Student: The target is Snakin-1, a small cysteine-rich peptide from flowering plants, and the binder is a nanobody.

Target sequence: MAGSEIGGTTAFCSGKCQVRCSKASIKDGCLKYCNICCKECKCVPPGTYGNKDQCPCYRDKVVKGTKKPKCP

Starting nanobody: QVQLVESGGGLVQAGGSLRLSCAASGRTSGIYLTGWFRQAPGKERDIVAAIYLKSGETYYADSVKGRFTISRDNAKNTVYLQMNSLKPEDTAVYYCNAISYSPSSGGATSSWGQGTQVTVSS

Modelled complex:
């Protein structure tokens, strides 16, 4: 049953993260964390920046031990 | 916590149309993403379409682009799937899936409906 919900399919997360990271200066790093966060939160905010209120789990993820946003 | 009820399935001839509904009840305020999956006998459950409830932005599987339209009515806590130009290959049980977030849970929670059968005859 793994990968059967929204955000659990590789196609959904990979596709949304390509768009999200299309303007990132460090694209490989952006794609890595975007996909990790999509797997955890089953969502990627629309567009290349902002809109994190549409994916509140994604919005709220921070780097462990910091208040720095984990998800691009 | 969240209950999803699908409706609108049935038997239809190829080329026909059906409109599915997914009504959400319970703790619906945390839902941020809702979509449709389908599962044909002997196959895996595959994503069909999804919609961001706040913005209305959509996602479609390639196999349904141009034929299916997902939409929402936030006042009714309901998401719809308009299925046009139906093919026998669209025959499946269609399931509604909603993704919710609660700060106390710390993560995303997935809820599923019971499914509604769509059968497309040639």
């Amino acid at each position: 049953m793994a990968g059967s919900e929204i955000g659990g399919t590789t196609a959904f997360c990979s596709g949304k993260c390509q768009v999200r990271c299309s303007k990132a200066s460090i694209k490989d790093g952006c794609l890595k964390y975007c996909n990790i966060c999509c797997k955890e939160c089953k969502c990627v905010p629309p567009g290349t920046y902002g809109n994190k209120d549409q994916c509140p789990c994604y919005r709220d993820k921070v780097v462990k031990g910091t208040k720095k946003p984990k998800c691009p | 916590q969240v209950q999803l009820v699908e409706s609108g399935g049935g038997l239809v001839q190829a080329g026909g149309s059906l409109r599915l509904s997914c009504a959400a009840s319970g703790r619906t305020s945390g839902i941020y993403l809702t979509g449709w999956f389908r599962q044909a006998p002997g196959k895996e459950r595959d994503i069909v379409a999804a919609i961001y409830l706040k913005s209305g932005e959509t996602y479609y599987a390639d196999s349904v682009k141009g034929r299916f339209t997902i939409s929402r009515d936030n006042a009714k806590n309901t998401v719809y799937l308009q299925m046009n130009s139906l093919k026998p290959e669209d025959t499946a049980v269609y399931y509604c899936n909603a993704i919710s977030y609660s700060p106390s849970s710390g993560g995303a929670t997935s809820s599923w409906g019971q499914g509604t059968q769509v059968t497309v005859s040639s």

What is the site like?

Tutor: It spans loops and helices. The starting nanobody meets target Glu5 and Ile6, Phe12 and Lys16, the stretch from Cys41 to Pro46, and the patch from Asp53 to Asp60. Numbering is sequential along each chain, with no antibody scheme. All structures and binding outcomes here are computed, and none is measured.

Student: Each step modifies the best nanobody so far. Should I expect tryptophan in place of Leu33, with asparagine in place of Ser55, to boost binding?

Tutor: No, expect a steep decline. In CDR1, Leu33 rests against target Ile6 and Cys43, while Ser55 in CDR2 hydrogen-bonds to target Gln54. The variant has no reliable pose. Tryptophan may be too bulky, but either substitution could be responsible.

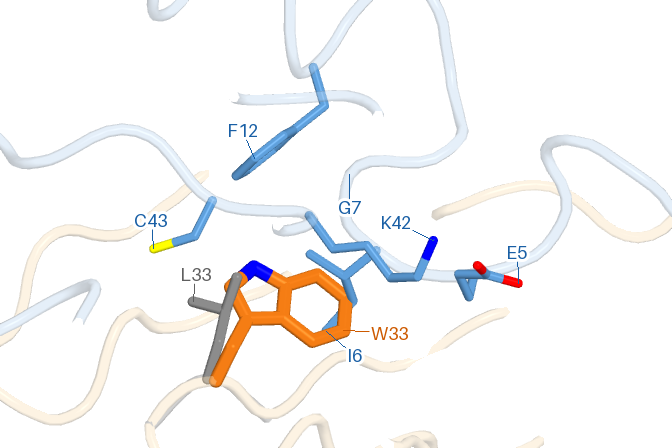
Tryptophan in place of Leu33, overlaid on the earlier pose near target Ile6 and Cys43, with the old side chain gray, the new one orange and target residues blue. Only one of the repeated predictions is pictured each time, with dashes for its possible hydrogen bonds; the description keeps to bonds found in a majority of the models.

Student: Good or bad for binding: leucine in place of Tyr59?

Tutor: Neither, by prediction, so tyrosine stays. This CDR2 ring lies against target Phe12 and Lys16, which leucine only grazes. New backbone hydrogen bonds, from Ser55 to target Gln54 and Gly106 to target Lys61, may compensate.

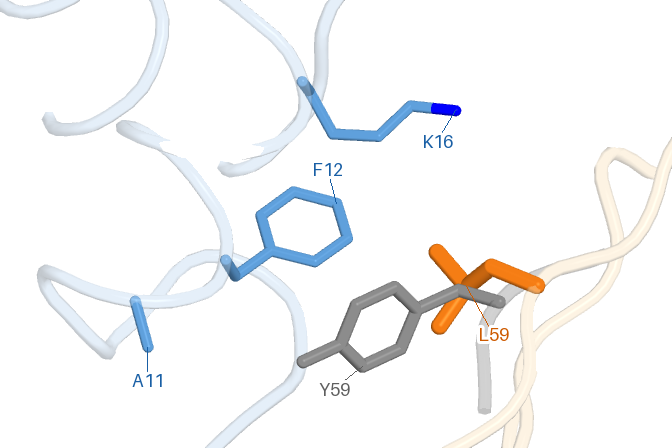
Leucine in place of Tyr59, beside target Phe12 and Lys16.

Student: Can a variant with arginine in place of Tyr32 and aspartate in place of Tyr59 out-bind the best design so far?

Tutor: No, it is predicted to fall far short, without a dependable pose. Tyr32 in CDR1 hydrogen-bonds to the target's Cys41 backbone and touches its Cys43, Cys55 and Pro56. Both substitutions bring charge to largely nonpolar contacts, a plausible cost.

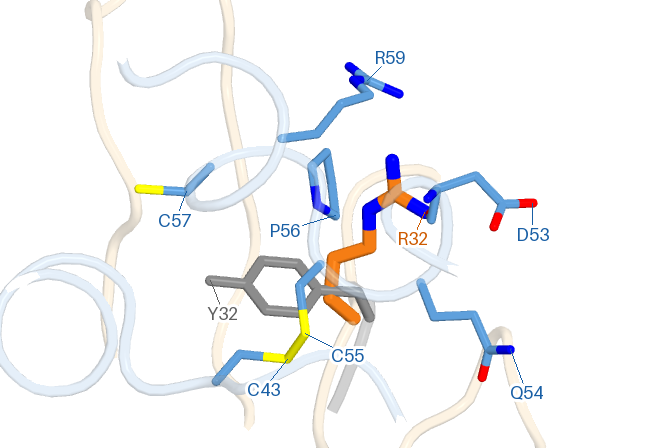
Arginine in place of Tyr32, overlaid on the earlier pose near target Cys43, Cys55 and Pro56.

Student: Should I expect a boost from threonine in place of Ser55 and proline in place of Tyr101?

Tutor: No, expect little change, and neither is kept. Threonine preserves the hydrogen bond to target Gln54 and adds packing. In CDR3, proline gives up tyrosine's contacts with target Pro56, Cys57 and Asp60. Gains elsewhere, including framework Ile47 against target Phe12, may offset that.

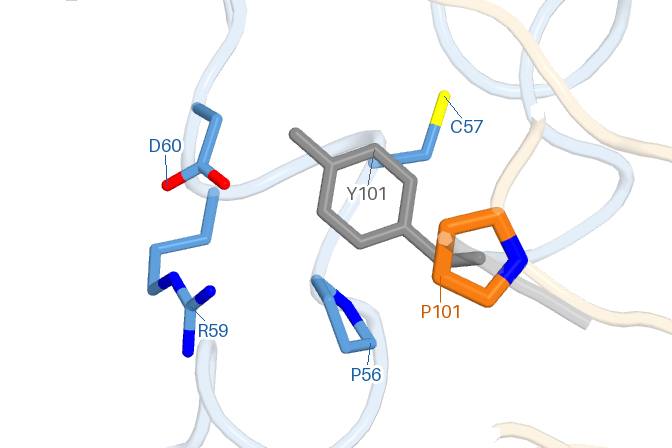
Proline in place of Tyr101, near target Pro56, Cys57 and Asp60.

Student: Is asparagine in place of Tyr101 good or bad for binding?

Tutor: Good, the prediction says, and this becomes the best design so far. Asparagine retains only target Pro56, losing the hydrogen bond to Asp60. However, the nanobody's Ile47 gains contact with target Phe12, Tyr52 with target Val44, and the Ser55 backbone bonds to target Gln54. A smaller residue may let the rest settle better.

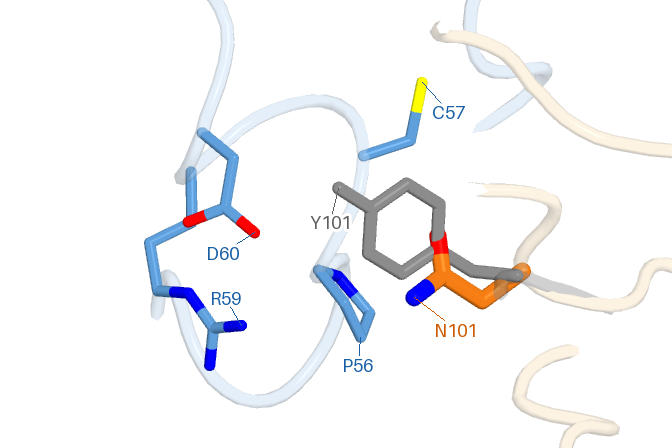
Asparagine in place of Tyr101, near target Pro56 and Asp60.

Student: With Asn101 kept, can arginine in place of Leu33 bind better still?

Tutor: No, modelled binding is much weaker. Leucine sits among target Ile6, Phe12 and Cys43, whereas arginine merely brushes target Lys42. This hydrophobic spot probably suits a long, charged side chain poorly.

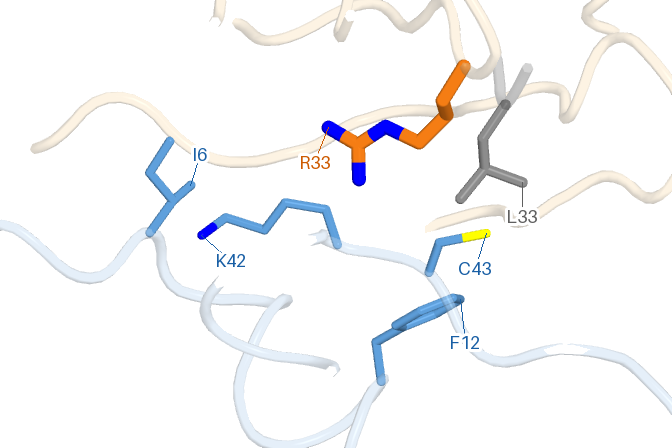
Arginine in place of Leu33, near target Ile6, Phe12, Lys42 and Cys43.

Student: Should I expect tryptophan in place of Ser110 to help?

Tutor: No, expect a large decline. This CDR3 serine touches target Glu5. Tryptophan reaches target Ile6 and Lys42 instead, and the framework gains bonds to target Gly7, but Leu33 loses its hydrophobic partners. The big ring seems to disrupt more than it adds.

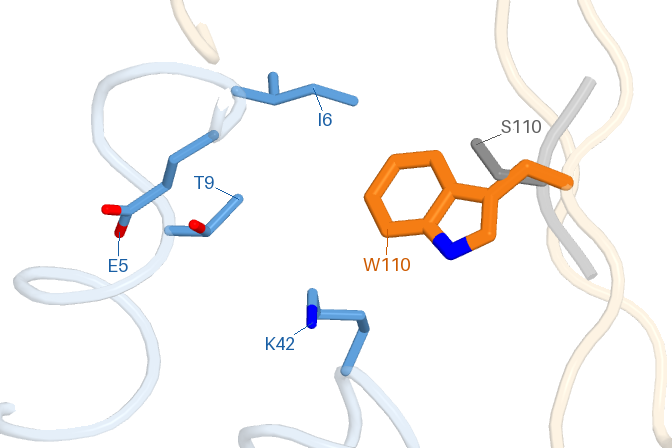
Tryptophan in place of Ser110, near target Glu5, Ile6 and Lys42.

Student: Good or bad: phenylalanine in place of Tyr52, with glycine in place of Ser55?

Tutor: Very bad for predicted binding. In CDR2, phenylalanine still lies against target Cys43, Val44 and Pro46, but lacks the hydroxyl to bond with the Val44 backbone. Glycine loses the hydrogen bonds to target Gln54. Either polar loss could matter.

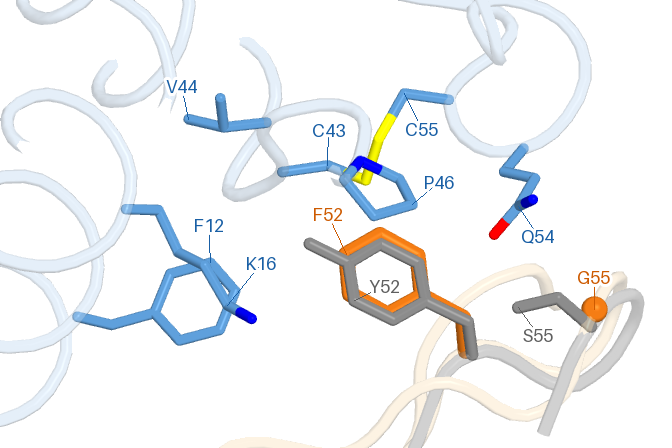
Phenylalanine in place of Tyr52 and glycine in place of Ser55, near target Val44, Pro46 and Gln54.

Student: Can glycine in place of Tyr52, with tyrosine in place of Ser110, beat the best design so far?

Tutor: No, the prediction is far poorer, with no trustworthy pose. Position 52 loses both ring and hydroxyl, and position 110 again receives bulk. Both are suspects.

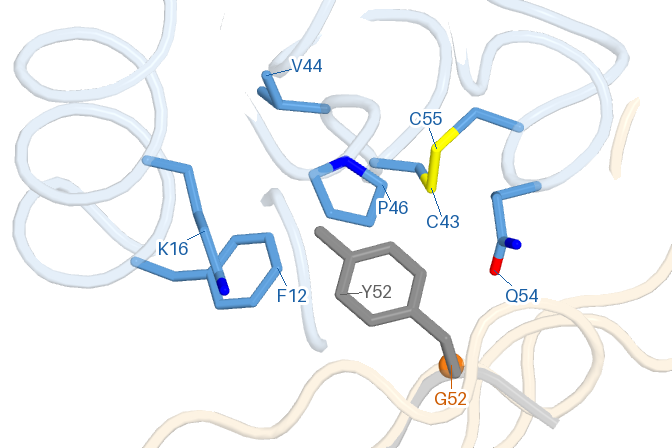
Glycine in place of Tyr52, overlaid on the earlier pose near target Cys43, Val44 and Pro46.

Student: Should I expect a boost from proline in place of Ile99 and tyrosine in place of Thr109?

Tutor: Yes, a boost is likely, and both CDR3 substitutions are kept. Proline retains isoleucine's contact with target Lys42 but drops Glu5 and Ile6. Where threonine had no steady partner, tyrosine meets target Thr9 and Lys42. The pose shifts, with Tyr32 leaving target Cys41, Cys43 and Cys55 for Gln54. Proline may stiffen the loop, and a ring suits lysine's long hydrocarbon stem, but their contributions cannot be separated.

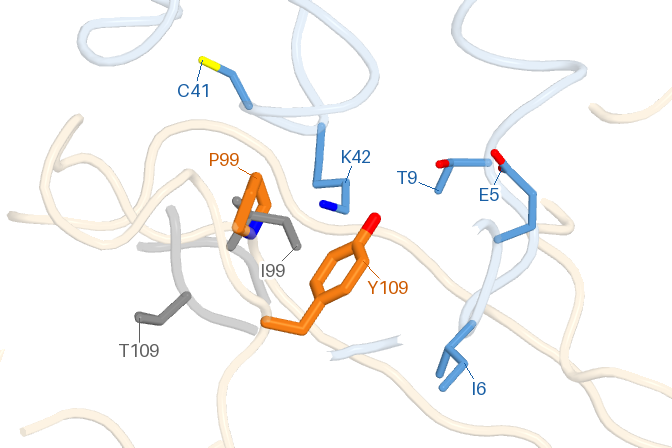
Proline in place of Ile99 and tyrosine in place of Thr109, near target Thr9 and Lys42.

Student: Good or bad for binding: valine in place of Tyr59 and glutamine in place of Tyr109?

Tutor: Bad, by a wide predicted margin, and the pose is uncertain. The variant removes the ring against target Ala11 and Phe12 and the one against target Thr9 and Lys42. Neither replacement offers so broad a surface, which may explain it.

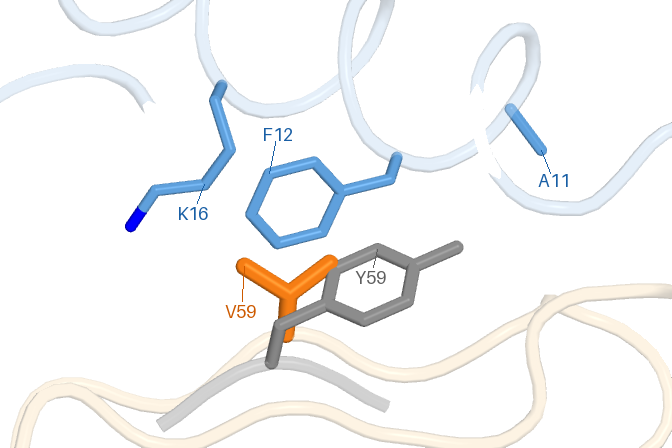
Valine in place of Tyr59, near target Ala11 and Phe12.

Student: Can tyrosine in place of Ala50, with methionine in place of Asn101, out-bind the best design so far?

Tutor: No, it is expected to fall short. Alanine in CDR2 scarcely reaches target Phe12, while tyrosine contacts it and hydrogen-bonds to target Lys16. Methionine adds target Cys57 to Pro56. But the pose moves, and Lys16 loses its salt bridge with the nanobody's Glu57 and its bond to the Thr58 backbone, perhaps outweighing those gains.

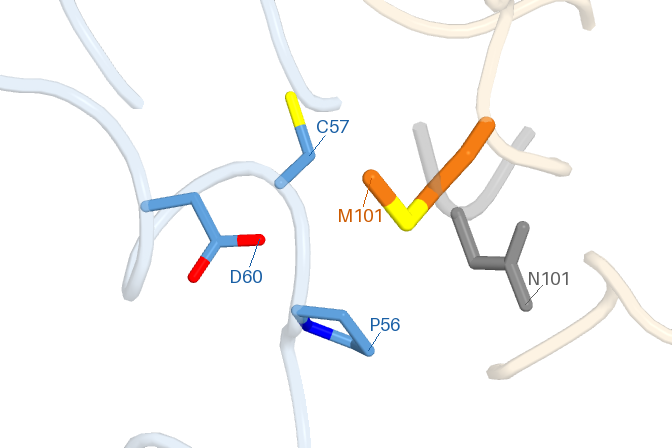
Methionine in place of Asn101, near target Pro56 and Cys57.

Student: Should I expect leucine in place of Tyr59, with alanine in place of Gly106, to improve binding?

Tutor: No, expect a sharp drop, with no convincing pose. Leucine was tolerated earlier, so Tyr59's contact with target Ala11 and Phe12 may matter more since the pose shifted. Alternatively, alanine may disturb CDR3, where glycine only skims target Glu40 and Cys57.

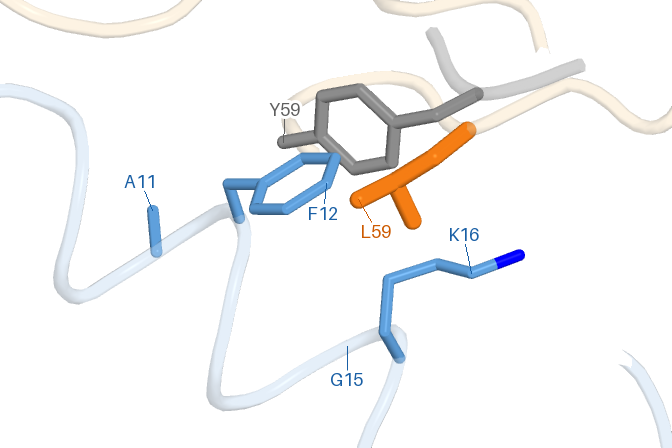
Leucine in place of Tyr59, near target Ala11, Phe12 and Lys16.

Student: Is isoleucine in place of Thr58, with leucine in place of Asn101, good or bad?

Tutor: Very bad, as modelled. Position 58 in CDR2 loses its backbone bond to target Lys16. Leucine, like methionine, reaches target Pro56 and Cys57, and again the pose moves, this time parting Tyr109 from target Lys42. Larger hydrophobic residues at 101 may unsettle the fit, though neither appears alone.

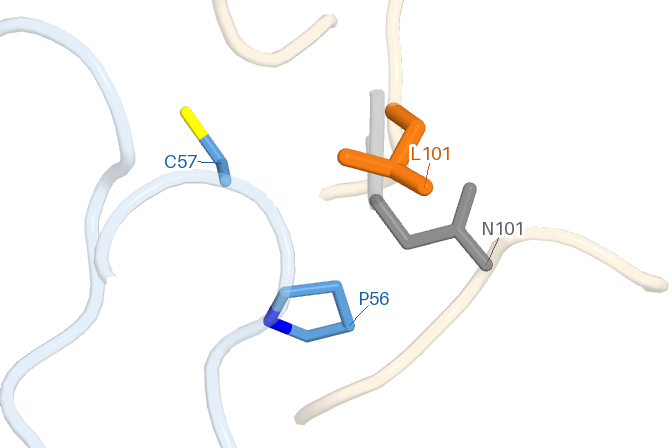
Leucine in place of Asn101, beside target Pro56 and Cys57.

Student: Can valine in place of Ser55, with tyrosine in place of Gly106, outdo the best design so far?

Tutor: Yes, the prediction says it can, and both are carried forward. Valine trades the hydrogen bond with target Gln54 for packing. Tyrosine covers target Pro56 and Cys57 and hydrogen-bonds to Asp60, while the nanobody's Gly107 backbone bonds to target Lys42. Tyr106 thus recovers the contacts Tyr101 once made, perhaps from a better angle, although valine may share the credit.

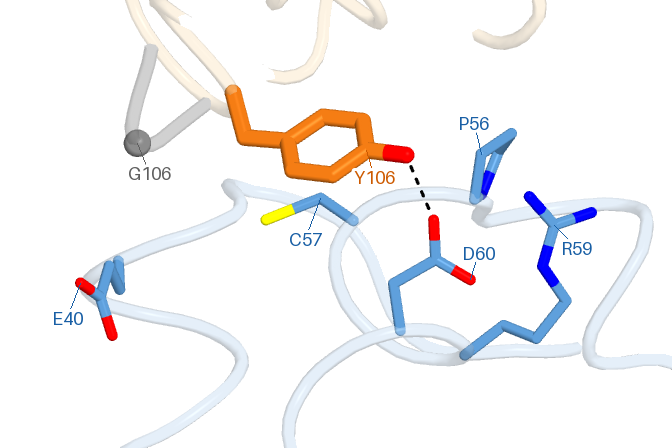
Tyrosine in place of Gly106, near target Pro56, Cys57 and Asp60.

Student: Should I expect a gain from leucine in place of Tyr52 and valine in place of Thr58?

Tutor: No, expect a large loss and no well-defined pose. Leucine cannot supply tyrosine's hydrogen bond to the target's Val44 backbone. Thr58 binds target Lys16 through its own backbone, which valine also has, so any harm there is harder to explain.

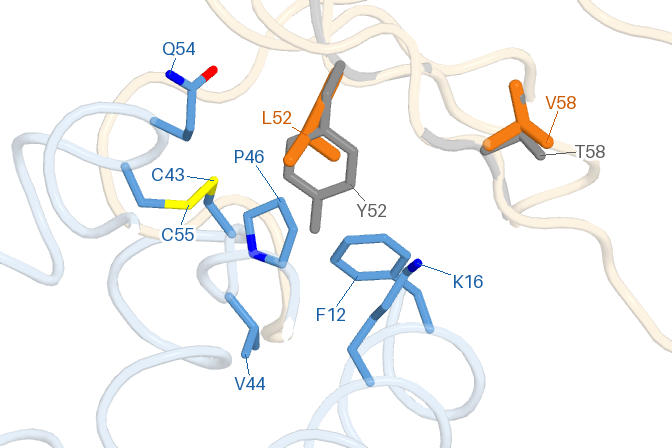
Leucine in place of Tyr52 and valine in place of Thr58, overlaid on the earlier pose near target Lys16, Val44 and Pro46.

Student: Good or bad for binding: glycine in place of Tyr52, on its own?

Tutor: Bad, with a large predicted loss and no reliable pose. This isolates Tyr52, whose ring against target Pro46 and bond to target Val44 appear to anchor CDR2.

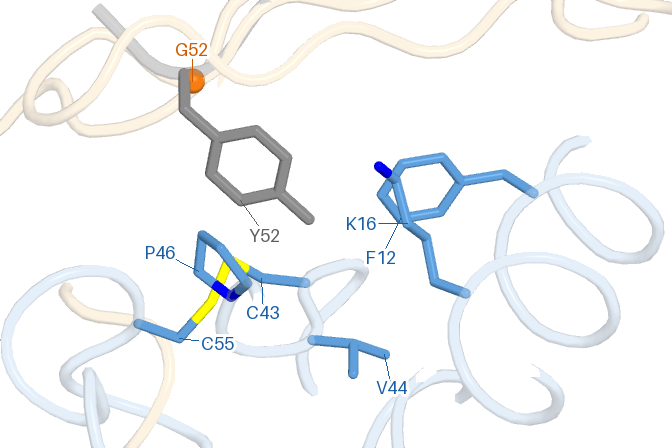
Glycine in place of Tyr52, overlaid on the earlier pose near target Val44 and Pro46.

Student: Can alanine in place of Gly107, with glycine in place of Ala108, out-bind the best design so far?

Tutor: No, they tie in prediction, so neither is kept. Position 107 loses its backbone bond to target Lys42, position 108 makes only glancing contact, and Tyr106 loses packing against target Pro56 and Asp60. The contacts do not explain why this costs so little.

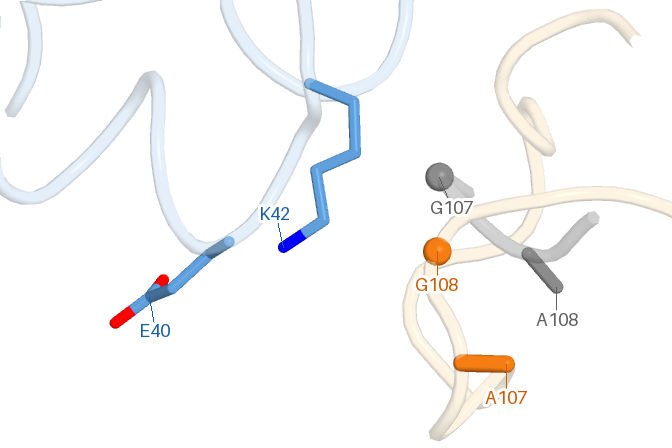
Alanine in place of Gly107 and glycine in place of Ala108, near target Glu40 and Lys42, with the old binder overlaid on the new pose.

Student: Which design is best overall?

Tutor: The one combining Val55, Pro99, Asn101, Tyr106 and Tyr109. It is predicted to bind far better than the start, with a confidently modelled interface.

Its sequence: QVQLVESGGGLVQAGGSLRLSCAASGRTSGIYLTGWFRQAPGKERDIVAAIYLKVGETYYADSVKGRFTISRDNAKNTVYLQMNSLKPEDTAVYYCNAPSNSPSSYGAYSSWGQGTQVTVSS

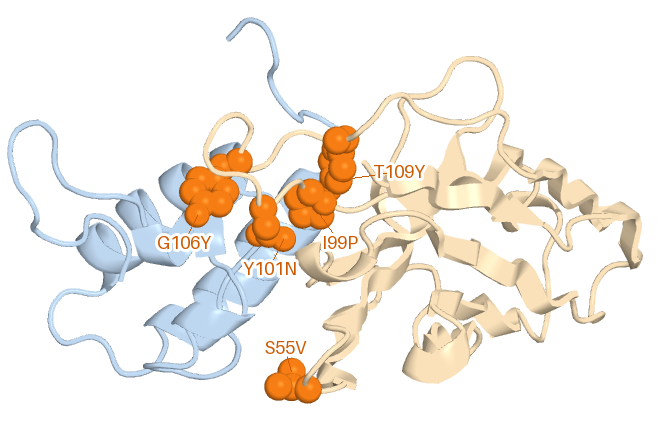
The final complex, with the target pale blue, the nanobody pale orange and side chains that differ from the start as orange spheres.

Student: What does this target want from a binder?

Tutor: The predictions favor tyrosines spread across the site. The clearest case is Tyr52, with its ring against target Pro46 and a hydrogen bond to the Val44 backbone. Tyr59 covers target Phe12 and Lys16, Tyr106 serves target Pro56, Cys57 and Asp60, and Tyr109 joins Pro99 against target Lys42, though their individual worth is less certain.

Around them, the favored design keeps a modest hydrophobic residue at 33 for target Cys43, a small polar one at 101, Tyr32 and Val55 against target Gln54, and the acidic Glu57 and the Thr58 backbone for target Lys16.

The predictions argue against stripping Tyr52, or placing arginine at 33 or tryptophan at 110, and more tentatively against large hydrophobic residues at 101. Added contacts appear to help only when they spare the rest of the fit.